The target was a protein from Methylophaga containing the C-terminal domain of a TetR family transcriptional regulator. Its binding site was a largely helical surface, with hydrophobic side chains bordered by charged and polar ones.

Target sequence: MIVFLLNTQHSPITRIRHYLEAGLQRIEAGQCKRGCLIGTLGQELSSQNETFRSRLDAVFETWKQQFSRCLQAAIHDGELPDDADIGALAEFLLSGWQGAILRAKMQQNVAPIRAFIHLMFKHVLTNQTARIE

Starting binder, an 87-residue minibinder: SYTEEDVELVNKYVELSKKMPNLSEKVINFIKRFEEKGFEDPELEDALYEAGMDIKKYLINKKNKGEDVDEVLELLDVTGKIGLKFA

Predicted complex (target, then binder):
């Protein structure tokens, strides 16, 4: 799914939207039976082995950096404010995505993922100055 | 399709798996699916997930026995990196 973040035919914010929507469709097709492999391993093993905790954290940092590149491009395109906190946004995006997948598995439907995507693009990944005008 | 880096990750997965004396049937299934259809197999992500859960159990068992877990940890790291292609 990282290929969606690289598709320069779309704006940076639209790339992130397509990424999350593709994930929603995949989880829905799988009937919400499985969570995220990487997230599941992280939750179960991070407190049990320091070496694994550190290595899995590095995998998540790599994942977060894919979003960060796209968010940086969004600043350059005017889709986000010039002073947007990319690190905080990328961390929140990754963490919220993981939480939405967790809840979708528990509820056996994608409503938590739909809500996450809706709120993310309505309230978080916006250029508020441009919207006011 | 997939890149040279993607192929190298799976090659490393196979190499590490061969070093483990009680190789899970789920790990073998993932390898067979990849060899047959590569990343185009619609069941590949599920096969990776099932294998990952068995490797996790293997890690916990070796840790509880006080055995060296370094290669199992490397296999899980590679598993996570392959899983990132589906993320």
């Amino acid at each position: 799914m990282i290929v969606f973040l690289l598709n320069t035919q779309h704006s940076p914010i639209t790339r992130i939207r397509h990424y999350l929507e593709a994930g929603l469709q995949r989880i829905e097709a799988g009937q919400c039976k499985r969570g995220c492999l990487i997230g599941t391993l992280g939750q179960e093993l991070s407190s049990q082995n320091e070496t694994f905790r550190s290595r899995l954290d590095a995998v998540f940092e790599t994942w977060k950096q894919q979003f960060s590149r796209c968010l940086q491009a969004a600043i350059h395109d005017g889709e986000l404010p010039d002073d947007a906190d990319i690190g905080a946004l990328a961390e929140f995006l990754l963490s919220g995505w993981q939480g939405a997948i967790l809840r979708a598995k528990m509820q056996q439907n994608v409503a938590p993922i739909r809500a996450f995507i809706h709120l993310m693009f309505k309230h978080v990944l916006t250029n508020q100055t441009a919207r006011i005008e | 399709s997939y890149t040279e880096e993607d192929v190298e990750l799976v090659n490393k997965y196979v190499e590490l798996s061969k070093k483990m004396p009680n190789l899970s049937e789920k790990v073998i299934n993932f390898i067979k699916r990849f060899e047959e259809k590569g990343f185009e197999d619609p069941e590949l992500e599920d096969a990776l997930y099932e294998a990952g859960m068995d490797i996790k159990k293997y890690l916990i068992n070796k840790k509880n026995k006080g055995e060296d877990v370094d290669e199992v940890l490397e296999l899980l790291d590679v598993t996570g990196k392959i899983g990132l292609k589906f993320a």

The binder met this site mainly with its third and fourth helices and its C-terminus. All structures and binding effects described here came from computation, not from measurement.

With Lys56→Leu/Lys63→Leu, predicted affinity fell sharply below that of the starting design. Binder Lys56 had lain against target Leu41 and Leu45 while forming a salt bridge with Glu44, and Lys63 had hydrogen-bonded to the backbone of target Gln48. Leucine side chains can make neither polar interaction. The mutant had no reliable placement on the target, and the blame could not be divided between the changes.

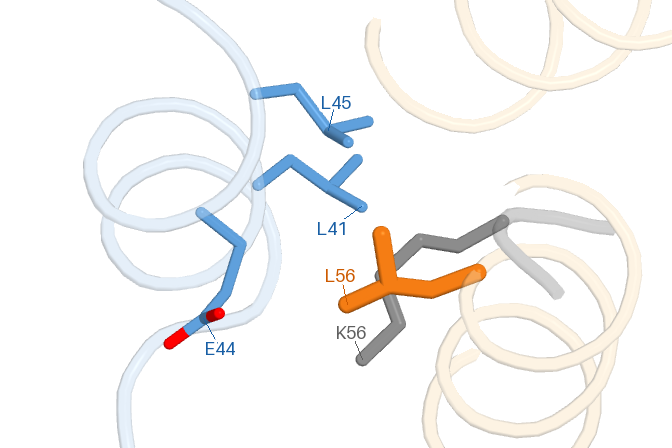
Lys56→Leu near target Leu41, Glu44 and Leu45, with the old side chain gray, the new one orange and target residues blue. The close-ups each come from a single predicted structure, whose polar contacts are dashed; only those that persist from model to model count as bonds in the text.

The Ala87→Gln mutant was compared with the best design so far, still the original, and its predicted binding was about equal. Both residues touched target Trp63 and hydrogen-bonded to Tyr19 through their own backbone, a bond that needs no particular side chain.

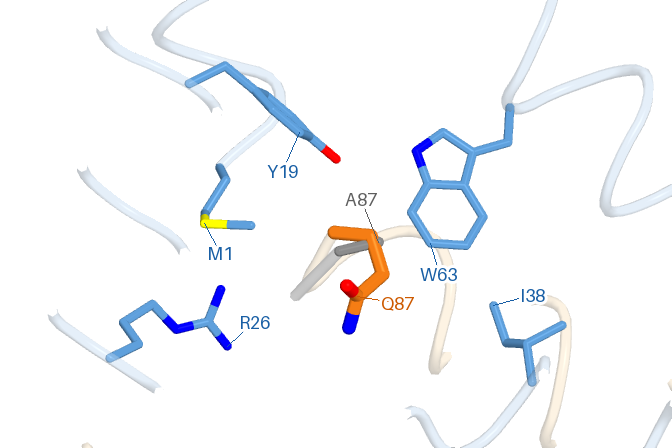
Ala87→Gln near target Tyr19, Arg26 and Trp63.

Tyr49→Ser/Glu50→Arg/Leu76→Asp pushed modelled binding far downward. Binder Tyr49 had covered target Arg34 and Leu37, Glu50 had paired with Arg34, and Leu76 had rested on Leu41 and Phe52. No dependable pose emerged. Removing a ring, facing arginine with arginine and putting a charge against hydrophobic residues could each have contributed.

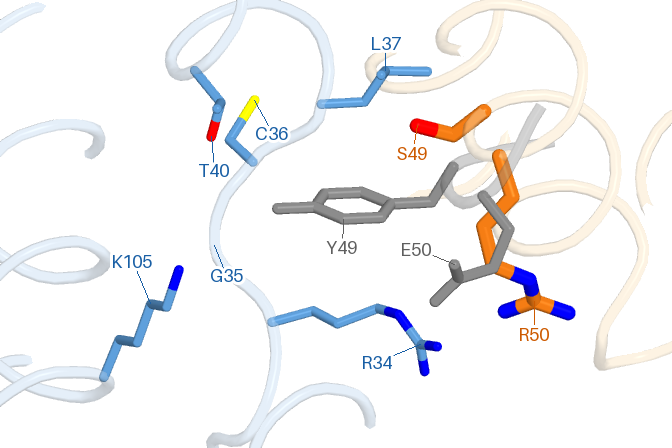
Tyr49→Ser/Glu50→Arg, overlaid on the earlier design's pose, near target Arg34, Gly35 and Leu37.

With Lys63→Val alone, affinity was expected to decrease. The short, branched valine could not reproduce lysine's hydrogen bond to target Gln48, and the binder's position became uncertain. This edge of the site may have disfavored a small nonpolar residue.

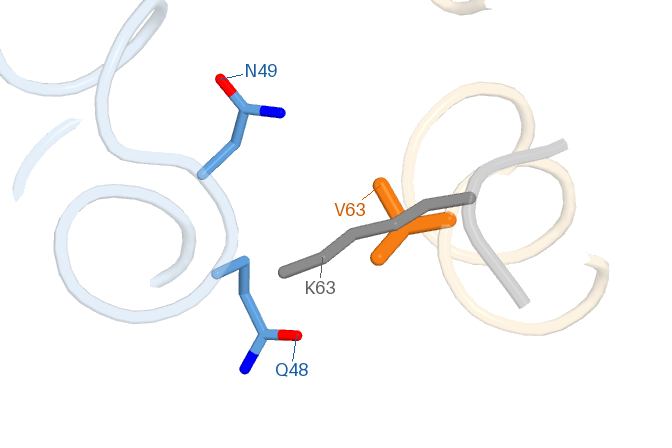
Lys63→Val near target Gln48 and Asn49.

Set against the best design so far, Lys63→Glu/Lys85→Val was judged equivalent in predicted binding. Binder Glu63 only grazed target Gln48 and Asn49, while position 85 lost its faint touch on Met1. The hydrogen bond from Lys63 was therefore dispensable here, so its loss alone probably did not explain the valine result. A long, polar side chain may have been enough.

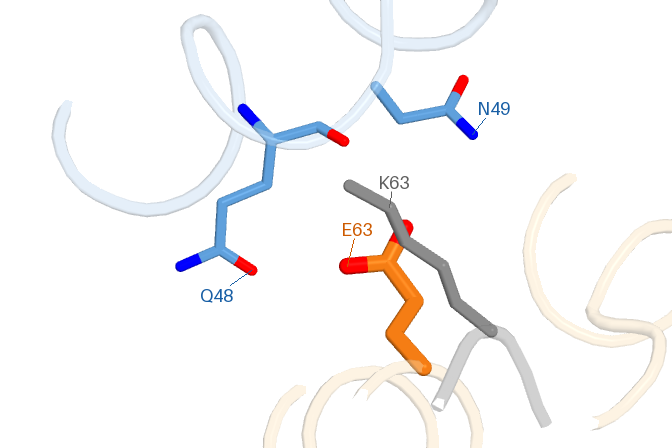
Lys63→Glu near target Gln48 and Asn49.

Met53→His/Lys56→Arg moved predicted binding downward. Binder Met53 had fitted against target Thr40 and Leu41, next to the Lys56 salt bridge with Glu44. Arginine kept the charge but altered its shape, and histidine was stiffer and more polar than methionine. Either might have disturbed the fit, but the model gave no trustworthy pose to examine.

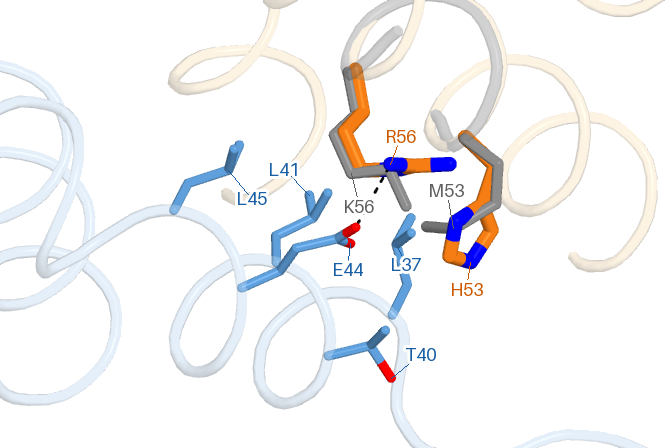
Met53→His/Lys56→Arg near target Thr40, Leu41 and Glu44.

With Gly80→Leu/Leu84→Val, computed affinity stayed about where it was. Binder Gly80 had scarcely reached the target, whereas leucine met Ile38, Leu41, Leu56 and Val59. Meanwhile, shortening binder Leu84 gave up its packing against target Ile38, Thr62 and Trp63. A gain and a loss may have cancelled, and neither change was kept.

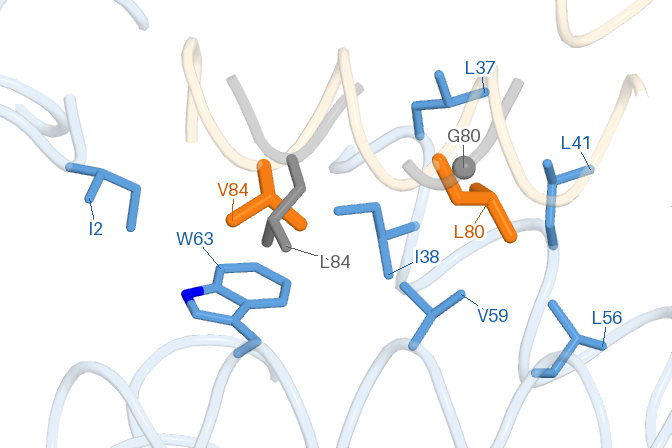
Gly80→Leu/Leu84→Val near target Ile38, Leu41, Leu56, Val59 and Trp63.

The Glu50→Asp/Leu76→Phe/Asp77→Tyr mutant came out level with the best design so far in modelled binding. Binder Asp50 preserved the salt bridge to target Arg34. Phe76 added target Leu45 to its neighbors, and Tyr77 reached Val59 as well as Arg55. The rings were accommodated, but a longer list of contacts brought no clear advantage.

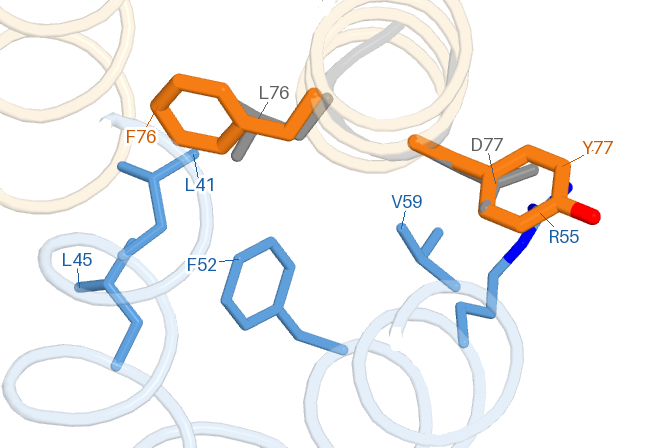
Leu76→Phe/Asp77→Tyr near target Leu45, Phe52, Arg55 and Val59.

Met53→Arg/Leu73→Asn/Asp77→Gln drove predicted binding steeply down. Binder Leu73 had leaned on target Asn49, Thr51 and Phe52, Met53 on Thr40 and Leu41, and Asp77 on Arg55. The mutant found no convincing position. Making hydrophobic contact residues polar was a plausible cause, although no change was tested alone.

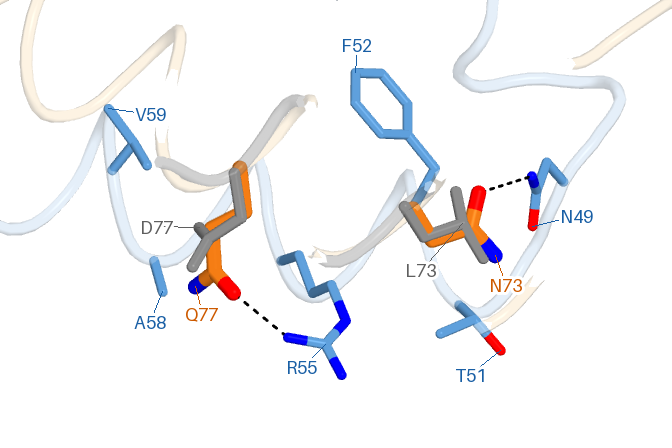
Leu73→Asn/Asp77→Gln near target Asn49, Thr51, Phe52 and Arg55.

With Tyr49→Trp/Leu76→Met/Ala87→Gln, expected affinity declined. The larger ring at binder position 49 extended to target Gly35 and Thr40, but binder Met53 lost Thr40, and Met76 lacked leucine's contact with target Phe52. Since Gln87 had been neutral alone, suspicion fell on the other two changes.

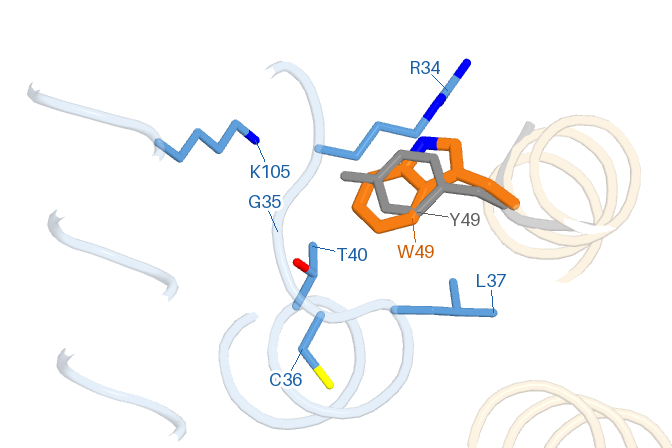
Tyr49→Trp near target Arg34, Gly35, Leu37 and Thr40.

Ser17→Ala/Gly83→Ala was weighed against the best design so far, and its predicted binding was better. Binder Gly83 had only brushed target Leu37 and Ile38, while alanine's methyl group settled against Ile38. Position 17, in the first helix, made no lasting target contact either way. Alanine favors helices more than serine or glycine does, so either change might also have steadied the binder. Both were carried forward.

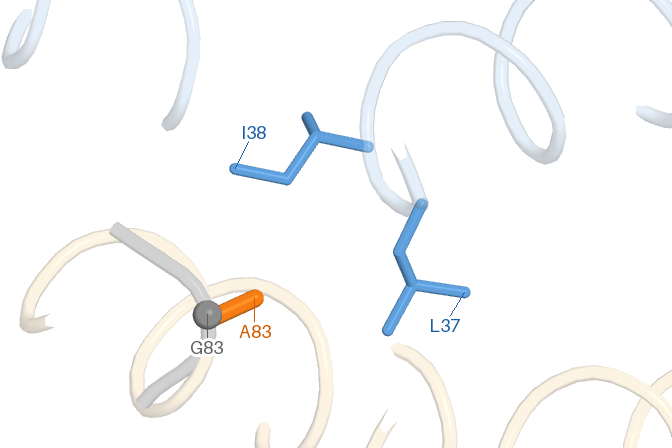
Gly83→Ala near target Leu37 and Ile38.

On this new background, Leu84→Trp/Ala87→Trp sent modelled binding downward. Binder Trp84 kept target Trp63 but traded Ile38 and Thr62 for Ile2 and Gln66. Trp87 spread across a broad patch including target Ile27, Trp97 and Ile101, yet lost the backbone hydrogen bonds that Ala87 had been making with Met1 and Ile2. The extra bulk apparently did not repay what it displaced.

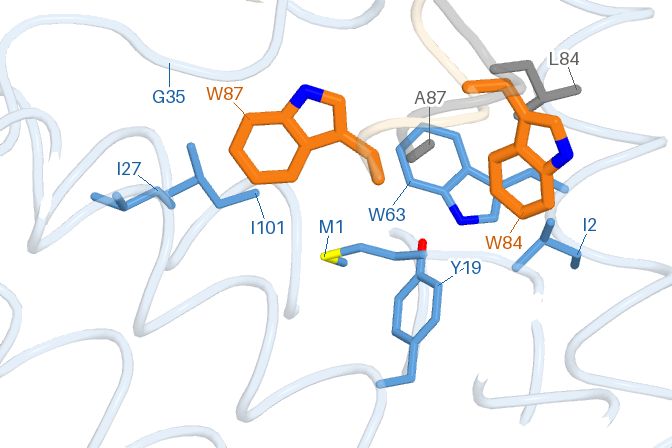
Leu84→Trp/Ala87→Trp near target Met1, Ile2, Ile27, Trp63 and Ile101.

With Lys56→Leu/Ala87→Arg, affinity was predicted to drop. Binder Leu56 still touched target Glu44 and Leu45, but lost the salt bridge and the contact with Leu41. Arg87 kept its backbone bond to target Ile2 but not to Met1, and binder Phe86 lost its bond to Arg26. Every replacement of Lys56 had now fared poorly, though always alongside another change.

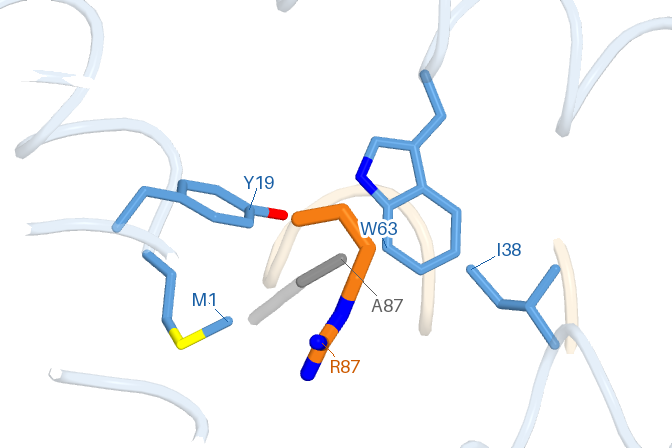
Ala87→Arg near target Met1, Tyr19 and Trp63.

The Gly80→Leu single mutant was judged far better in predicted binding than the best design so far, and replaced it. Where glycine had offered no side chain, leucine nestled against target Ile38, Leu56 and Val59, probably filling a hydrophobic gap. The gain came even though binder Lys63 lost its hydrogen bond to target Gln48. It also suggested that Leu84→Val had masked the benefit earlier, although Ala17 and Ala83 had been absent then.

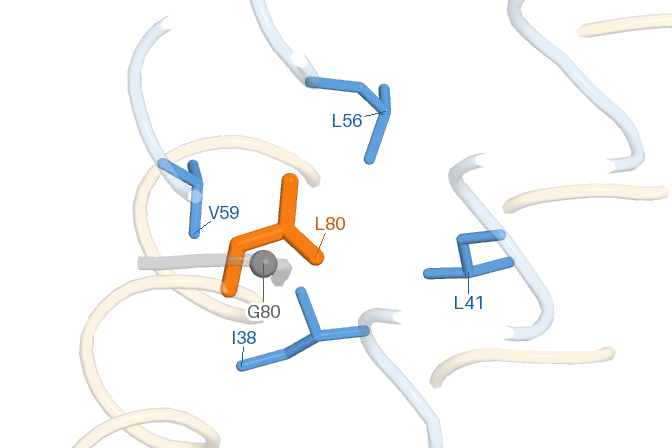
Gly80→Leu near target Ile38, Leu41, Leu56 and Val59.

Glu45→Asp/Glu50→Asp/Leu59→Phe nudged nothing out of the salt-bridged positions' charge class, and it pushed computed binding upward. The shorter acids kept their salt bridges, binder Asp45 with target Arg26 and Asp50 with Arg34. Binder Phe59 stayed on target Leu45 and exchanged Phe52 for Gln48 and Asn49, while Tyr49 gained a hydrogen bond to the backbone of target Gly35. The credit could not be assigned to one change, and all three were kept.

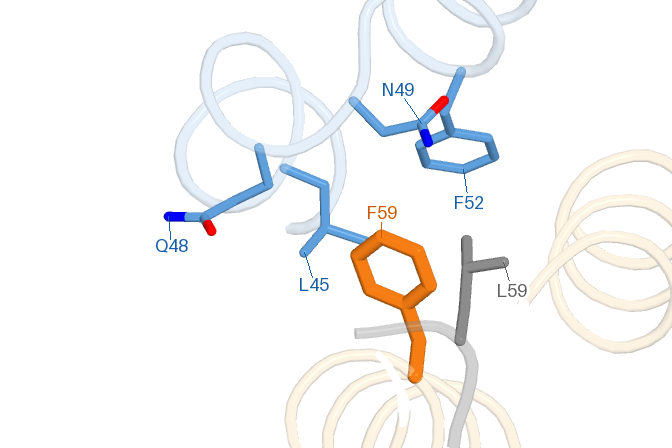
Leu59→Phe near target Leu45, Gln48, Asn49 and Phe52.

With Leu48→Ile/Leu84→Phe, expected affinity held roughly steady. Binder Ile48 had a more tenuous contact with target Leu37 than leucine had, while Phe84 retained Ile38, Thr62 and Trp63. Unlike valine or tryptophan, phenylalanine reproduced leucine's contacts at this position. Neither change was adopted.

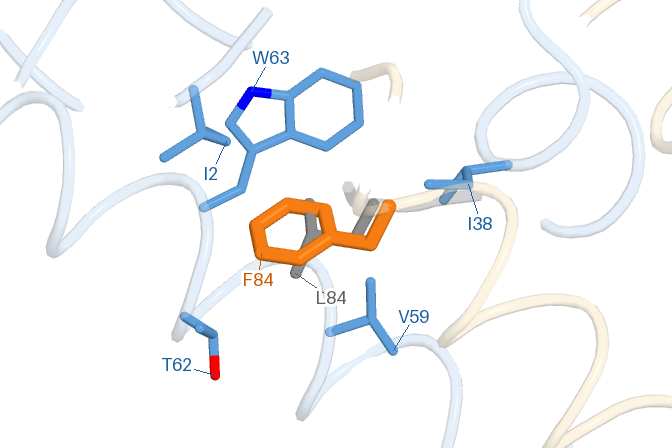
Leu84→Phe near target Ile38, Thr62 and Trp63.

The best design overall carried Ser17→Ala/Glu45→Asp/Glu50→Asp/Leu59→Phe/Gly80→Leu/Gly83→Ala. Its predicted binding was far better than that of the start, and its interface was modelled with confidence.

Final binder: SYTEEDVELVNKYVELAKKMPNLSEKVINFIKRFEEKGFEDPELDDALYDAGMDIKKYFINKKNKGEDVDEVLELLDVTLKIALKFA

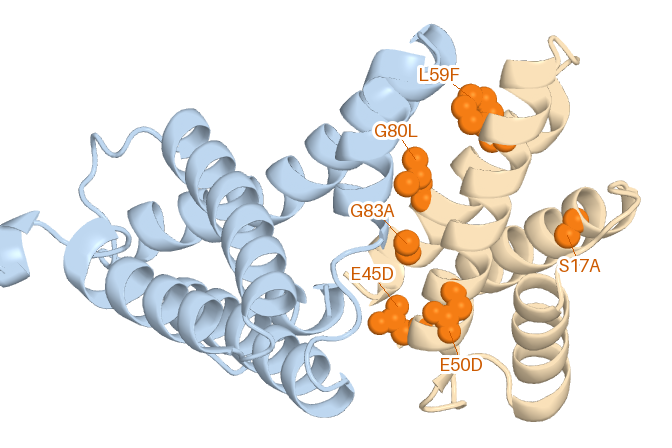
The final complex, with the target pale blue, the binder pale orange and side chains that differ from the start as orange spheres.

For this target, the predictions favored a well-filled hydrophobic center. The clearest evidence was for leucine at binder position 80, against target Ile38, Leu56 and Val59. Beside it, the favored designs had alanine at 83 and leucine at 84, where phenylalanine also seemed tolerated. Hydrophobic residues at binder positions 53, 59, 73 and 76 covered target Leu41, Leu45 and Phe52, while Leu48 and Tyr49 covered Leu37.

Around that center, the predictions favored complementary charges: acids at binder positions 45, 46 and 50 facing target Arg26 and Arg34, and lysine at 56 facing Glu44. Position 63 appeared to suit a long polar residue, and position 87, which bonded largely through its backbone, needed no more than alanine.

The predictions argued against valine at 63. They also disfavored polar replacements at the hydrophobic contacts, a positive charge facing target Arg34, replacement of binder Lys56, and tryptophan at 49, 84 or 87, although those warnings rested on combined changes. Added bulk paid off most clearly where it occupied an apparent gap.